The target, HrpF protein: MSIAQISLPKGVGPHAEKLFDAITQASNADELNRAGGKAEGFVLGLESTKAIKSQVAESLYVAYDDAASQRAAELA

The starting binder, a nanobody: EVQLVESGGGVVQPGGSLRLSCAASGFAFRFHVMSWVRQAPGKGPEWVSSIGAGGDPTLYADSVKGRFTISRDNSKNTLYLQMNSLRPEDTALYYCAKEKIVRGEPWYSSQGTLVTVSS

Modelled complex:
């Protein structure tokens, strides 16, 4: 799964991808939960400052949560 | 499929104790924050307690602090709630919930286990 198809403001995409990679590459529960928290904060910051609309924020949350759930299954 | 099955509820006198269990399956239990939520008759859901994936931190609603203890056994995929010094206002249907990893929204079982505290 990838966030590349989610339309993001100029300059935001690379950071969004970096956070996604941290989730998919987490090696244990502590790393995965920390990466998830950073991704959550990122999306919350974008939405609360109105840099993205709620529909875009929801798409990011879904993508990050799906990646995190998949990684947890891989590590289990 | 994700399944959460609660048990251990019952009728108990004020001041009594109960231990609730939640058997989890269908997901990587040890990676998820888990919570207890309760719903009293005619009221909306009330968060009770949460526990981190590794067994810490533990968090409690003010109304249950000092009386309830949340715990988990990751080798058995089981979540627990030890309820001591029960009061009539603790009467509710108790649900366990799995939280999402990124956005900590809970997912609830529809069943729950009923706790009734009455004289």
């Amino acid at each position: 799964m990838s966030i590349a198809q989610i339309s993001l403001p100029k300059g935001v995409g690379p950071h969004a991808e970096k956070l996604f990679d941290a989730i998919t590459q987490a090696s244990n529960a502590d790393e995965l939960n920390r990466a998830g928290g950073k991704a959550e904060g990122f999306v919350l910051g974008l939405e609360s400052t109105k840099a993205i609309k709620s529909q875009v924020a929801e798409s990011l949350y879904v993508a990050y949560d799906d990646a995190a759930s998949q990684r947890a299954a891989e590590l289990a | 499929e994700v399944q959460l099955v609660e048990s251990g509820g019952g009728v108990v006198q004020p001041g009594g104790s109960l231990r609730l269990s939640c058997a989890a399956s269908g997901f990587a239990f040890r990676f998820h924050v888990m919570s207890w939520v309760r719903q009293a008759p005619g009221k909306g859901p009330e968060w009770v307690s949460s526990i981190g994936a590794g067994g810490d931190p533990t968090l409690y609603a003010d109304s249950v602090k000092g009386r309830f203890t949340i715990s988990r056994d990751n080798s058995k995929n089981t979540l627990y709630l030890q309820m001591n010094s029960l009061r009539p206002e603790d009467t509710a249907l108790y649900y366990c919930a799995k939280e999402k990893i990124v956005r900590g929204e809970p997912w609830y079982s529809s069943q729950g286990t009923l706790v009734t505290v009455s004289s």

The site is a largely helical surface of HrpF, met by two of the nanobody's binding loops, CDR1 and CDR3. Residues are numbered sequentially along each chain, without an antibody numbering scheme.

In CDR1, binder F31 rests on a hydrophobic patch of target A29, L32, A72 and L75. Binder A28 also touches target A72, and binder R30 hydrogen-bonds to the backbone of target L75. In CDR3, binder K100, I101, V102 and R103 gather around target D65, the last three through backbone hydrogen bonds. R103 also lies against target Y61 and forms a salt bridge with target E58.

All structures and outcomes here come from computer prediction, and none is measured. Each mutant is built on, and compared with, the best design so far, called the template.

## Mutant 1: R30S+V33G

Is R30S+V33G harmful or helpful to the predicted complex with HrpF?

Result: Helpful, and this mutant becomes the template. Binder R30 gives up its hydrogen bond to target L75, and the serine only grazes target A29. Binder position 33 has no steady contact before or after, while binder R103 gains packing against target E40. Smaller side chains may let the loops settle differently, but we cannot credit either replacement alone.

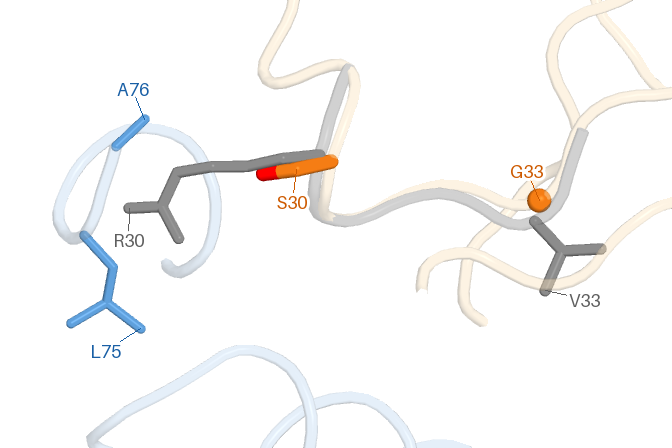
R30S+V33G is shown with target L75 and A76, with old side chains gray, new ones orange and target residues blue. Only one of the repeated predictions is pictured each time, with dashes for its possible hydrogen bonds; the discussion ignores those that don't recur across predictions.

## Mutant 2: I101T

Is the I101T mutant predicted to bind HrpF more tightly than the template does?

Result: No, far less tightly. In the template, binder I101 packs against target N33 and A68, and its backbone hydrogen-bonds to target D65. With threonine, the binder cannot be placed reliably. Threonine is branched like isoleucine but shorter and polar, which suggests that this spot needs hydrophobic bulk.

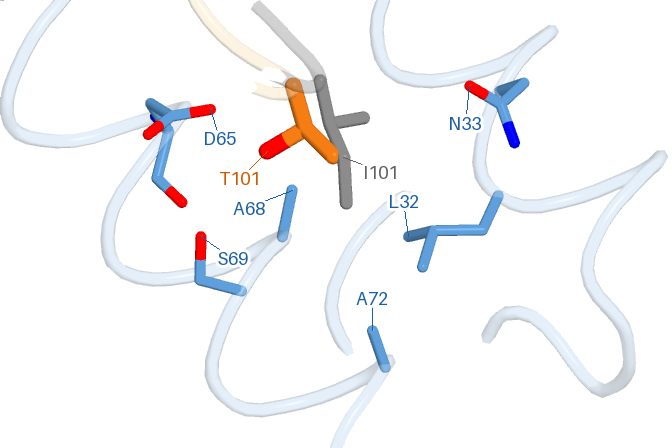
I101T is laid onto the template's pose, among target L32, N33, D65 and A68.

## Mutant 3: R103F

Can you tell me whether predicted binding gets worse or better with R103F?

Result: Worse, most likely. Binder R103 lies against target E40 and Y61. Phenylalanine keeps both contacts and adds a backbone hydrogen bond to E40, so the contacts alone do not explain the loss. One plausible cause is the removal of a positive charge beside an acidic residue.

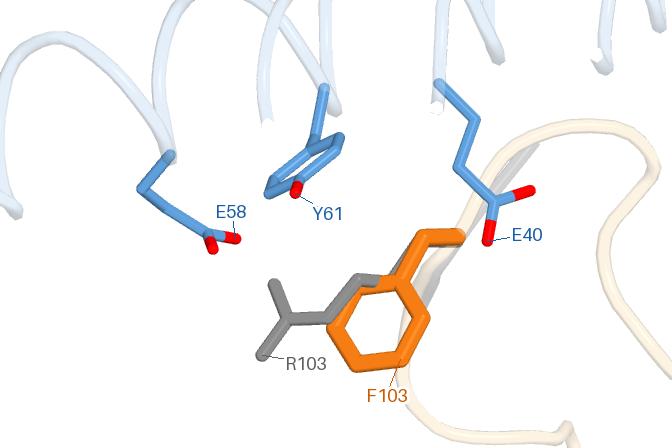
R103F is shown with target E40, E58 and Y61.

## Mutant 4: P106L

Does P106L harm or help the modelled complex?

Result: It harms it greatly. Neither proline nor leucine at binder position 106 makes a lasting contact with HrpF, so the interface offers no direct explanation. Proline restricts the backbone, and it may hold CDR3 in a shape that presents the preceding residues to the target.

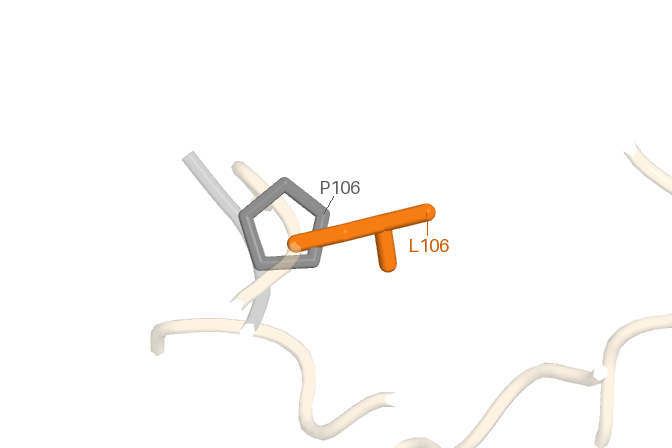
P106L is shown with no target residue near enough to be drawn.

## Mutant 5: R103M

Should we expect R103M to bind more tightly than the template does?

Result: No, less tightly, by prediction. Methionine preserves arginine's packing against target E40 and Y61 and gains a backbone hydrogen bond to E40. In the other loop, binder F31 loses its backbone hydrogen bond to target N33. A flexible neutral side chain thus falls short as the aromatic one does, again pointing to charge.

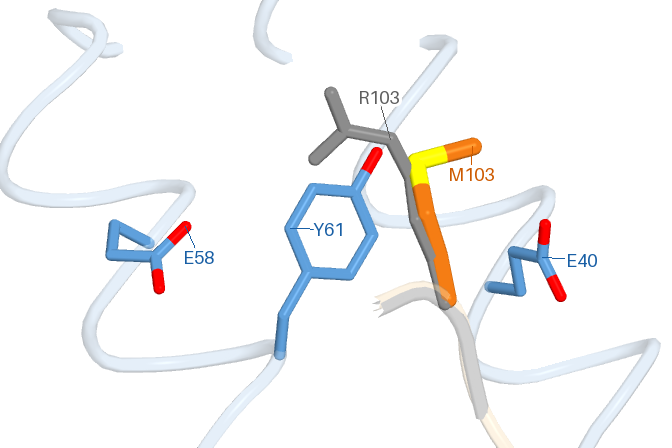
R103M appears with target E40, E58 and Y61.

## Mutant 6: V102N

Does computed binding get worse or better with V102N?

Result: Much worse, most likely. Binder V102 nestles among target G36, E40, Y61, Y64 and D65, with a backbone hydrogen bond to D65. The asparagine mutant finds no dependable position on HrpF. Its amide probably pays a price for leaving water to enter a tyrosine-lined space that suits valine's methyl groups.

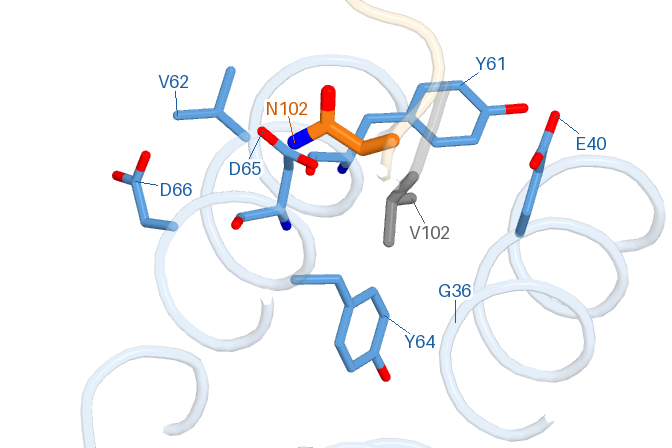
V102N is overlaid on the template's pose, with target G36, E40, Y61, Y64 and D65.

## Mutant 7: A28S+K100R

Is A28S+K100R harmful or helpful to the predicted complex?

Result: Very harmful. Binder S28 keeps alanine's contact with target A72 and adds a hydrogen bond to that residue's backbone. Binder R100 keeps lysine's contact with target D65 and adds a salt bridge. These gains do not account for the outcome, and we cannot separate the two replacements. Extra polar contacts need not mean a better design.

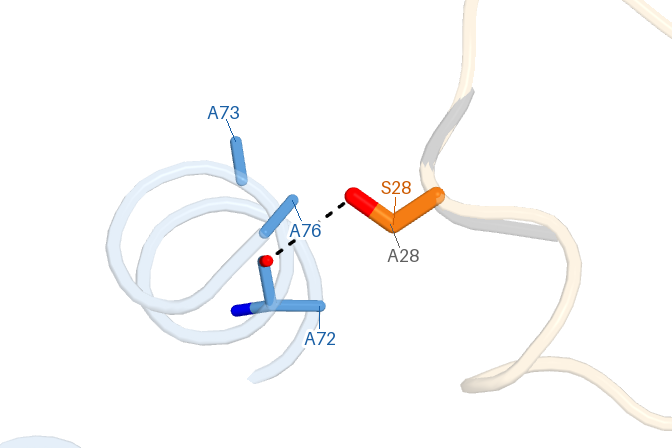
The A28S replacement is shown with target A72, A73 and A76.

## Mutant 8: A28S+S30R

In the prediction, does A28S+S30R bind more tightly than the template does?

Result: No, the modelled binding is far weaker. In the template, binder A28 rests on target A72 and binder S30 brushes target A29. The mutant yields no trustworthy arrangement from which to read new contacts. It shares A28S with the previous mutant, which casts suspicion on that serine, but the returning arginine could also be responsible.

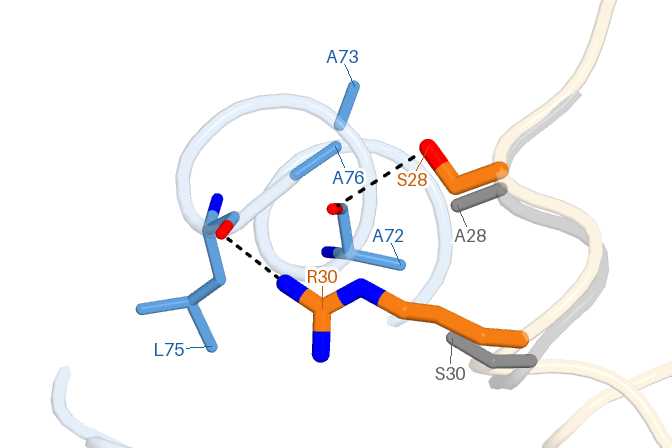
A28S+S30R is shown with target A72, A73, L75 and A76.

## Mutant 9: R103D

Can you tell me, please, whether modelled binding gets worse or better with R103D?

Result: Far worse, most likely. Where binder R103 packs against target E40 and Y61, aspartate leaves the binder without a convincing placement. Repulsion from E40 is a reasonable inference, since removing the positive charge hurts and reversing it hurts more. Aspartate also offers less length for packing along Y61.

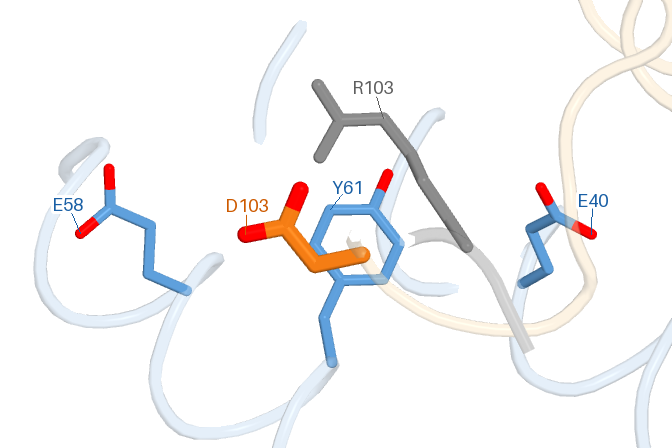
R103D is drawn with target E40, E58 and Y61.

## Mutant 10: H32Y

Is H32Y harmful or helpful to the computed complex?

Result: Helpful, so H32Y joins R30S+V33G in the template. Binder H32 only skims target S69, whereas tyrosine packs against target A72. Binder A28 loosens its own contact with A72 at the same time. The larger ring may cover this small hydrophobic side chain better than the binder's alanine can.

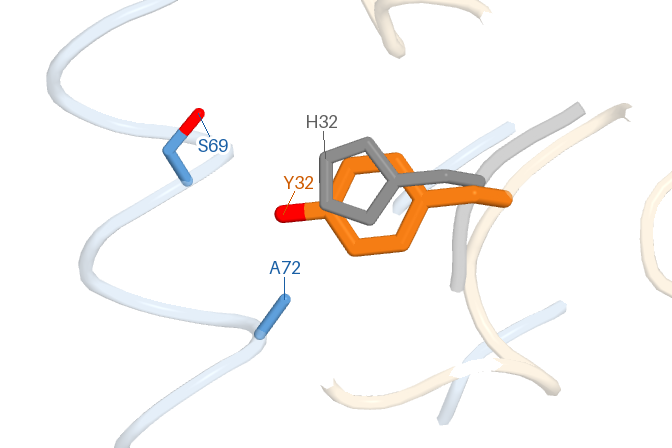
H32Y is shown with target S69 and A72.

## Mutant 11: V102I

Is V102I expected to bind more tightly than the new template does?

Result: No, less tightly, by prediction. Like valine, isoleucine at binder position 102 touches target G36, Y64 and D65. It picks up target Y61 but loses both the packing against target E40 and the backbone hydrogen bond to D65. The extra carbon may nudge the loop out of place, so size appears to matter along with hydrophobicity.

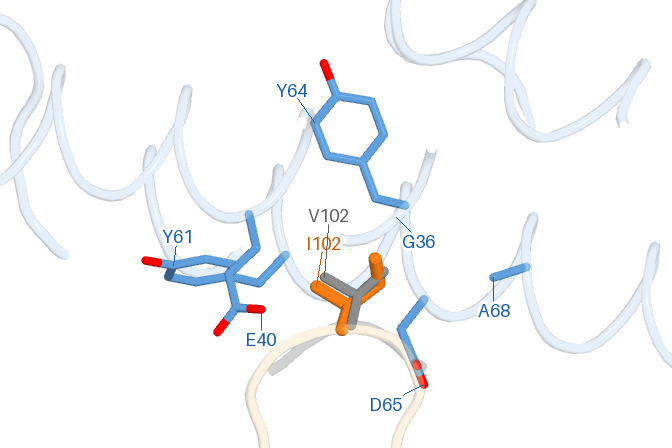
V102I appears among target G36, E40, Y61, Y64 and D65.

## Mutant 12: A28S+S30E

Does predicted binding get worse or better with A28S+S30E?

Result: Worse, most likely. Binder position 28 stays in glancing contact with target A72 and A76, and the serine also brushes target A73. Binder position 30 hardly reaches target A29 as either serine or glutamate. Such faint contacts explain little. Every mutant carrying A28S has lost ground, though none tests it alone.

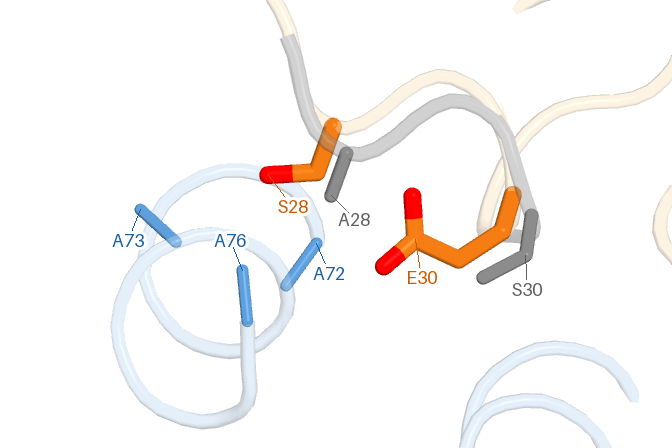
A28S+S30E is shown with target A72, A73 and A76.

## Mutant 13: F31W

Does F31W harm or help the predicted complex?

Result: It harms it severely. Binder F31 fits among target N28, A29, L32, A72 and L75 and makes a backbone hydrogen bond to target N33. With tryptophan, no reliable complex emerges. The likely reading is that phenylalanine already fills this hydrophobic hollow, leaving too little room for a double ring.

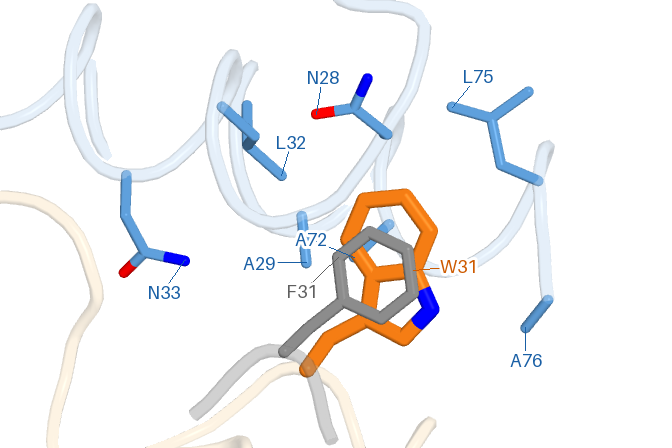
F31W is shown among target N28, A29, L32, N33, A72 and L75.

## Mutant 14: I101K+R103N

Is I101K+R103N predicted to bind more tightly than the template does?

Result: No, far less tightly. Binder I101 lies against target L32, N33 and A68, with its backbone bonded to target D65. Binder R103 touches target E40 and Y61 and hydrogen-bonds to the latter. The mutant's placement is too uncertain to interpret. It puts a charge in a largely hydrophobic spot and removes one near E40, and either change could be costly.

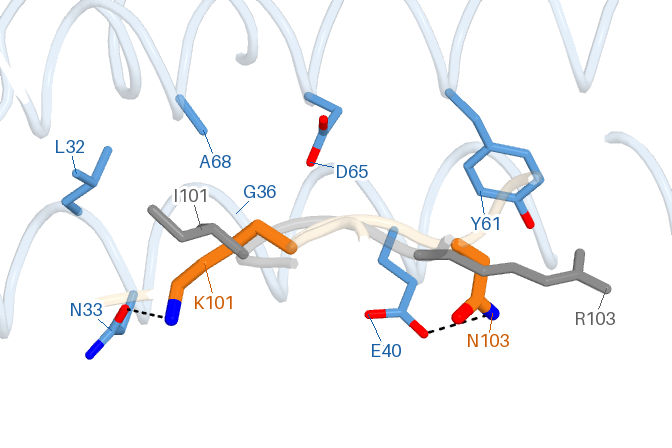
I101K+R103N is drawn with target L32, N33, E40, Y61, D65 and A68.

## Mutant 15: K100S

Can you tell me whether computed binding gets worse or better with K100S?

Result: Most likely neither, and the template keeps its lysine. Binder K100 leans on target D65, while serine scarcely reaches it. That packing therefore seems to contribute little, even though it brings a positive side chain near a negative one.

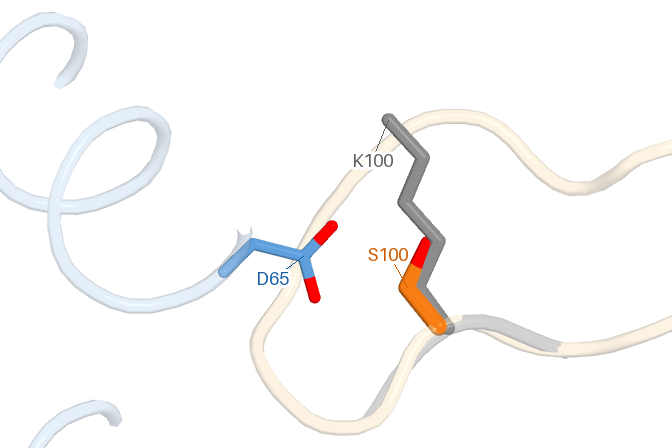
K100S is shown with target D65.

## Mutant 16: R103K

Is R103K harmful or helpful to the modelled complex?

Result: Helpful, and the replacement is kept. Binder K103 retains arginine's packing against target E40 and Y61, trading a hydrogen bond to Y61 for a backbone hydrogen bond to E40. Binder V102 also gains contact with Y61. Phenylalanine and methionine make the same backbone bond and still fare worse than arginine, so lysine's advantage probably lies in keeping the positive charge on a slimmer side chain.

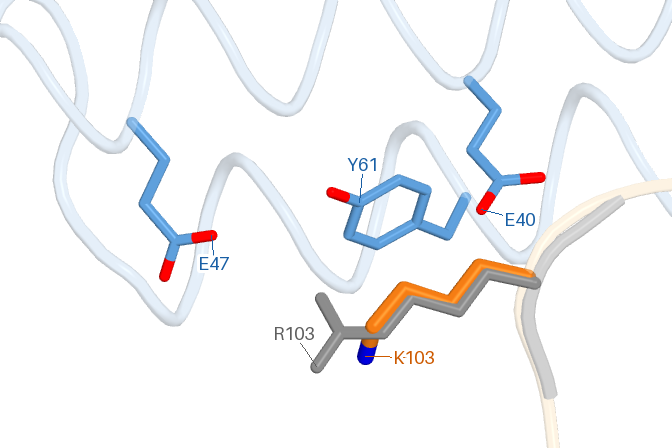
R103K is shown with target E40, E47 and Y61.

## What HrpF wants from a binder

The best design overall is mutant 16, which carries R30S+H32Y+V33G+R103K. It ranks far above the starting nanobody, and its interface is predicted with confidence.

Its sequence: EVQLVESGGGVVQPGGSLRLSCAASGFAFSFYGMSWVRQAPGKGPEWVSSIGAGGDPTLYADSVKGRFTISRDNSKNTLYLQMNSLRPEDTALYYCAKEKIVKGEPWYSSQGTLVTVSS

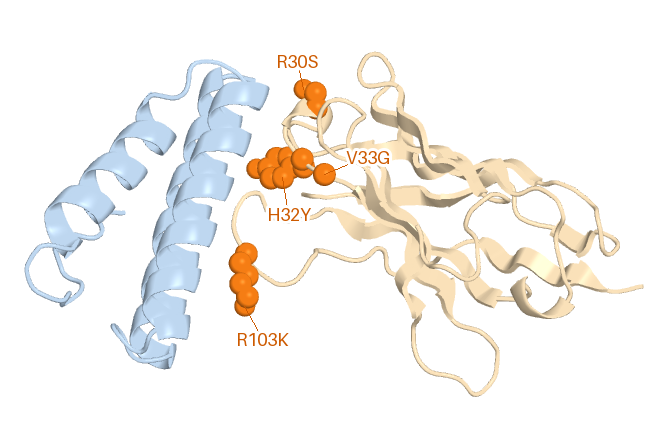
The whole final complex is shown with HrpF pale blue, the binder pale orange and the side chains that differ from the start as orange spheres.

The predictions favor closely fitted hydrophobic side chains at binder positions 31, 101 and 102. Phenylalanine at 31 suits the patch around target L32, A72 and L75, with tyrosine at 32 adding cover over A72. Isoleucine at 101 suits target L32, N33 and A68, and valine at 102 fits between target G36, Y61 and Y64. Both of these CDR3 residues also hold target D65 through their backbones.

At binder position 103, beside target E40 and Y61, the predictions favor a long, positive side chain, with lysine ahead of arginine. Position 100 accepts serine about as well as lysine. Serine at 30 and glycine at 33 are supported as a pair, and proline at 106 is worth keeping despite having no steady contact with the target.

The predictions argue against enlarging F31 or V102, making I101 or V102 polar, and placing a neutral or especially an acidic residue at 103. Serine at binder position 28 also deserves caution, although the evidence against it comes only from paired replacements.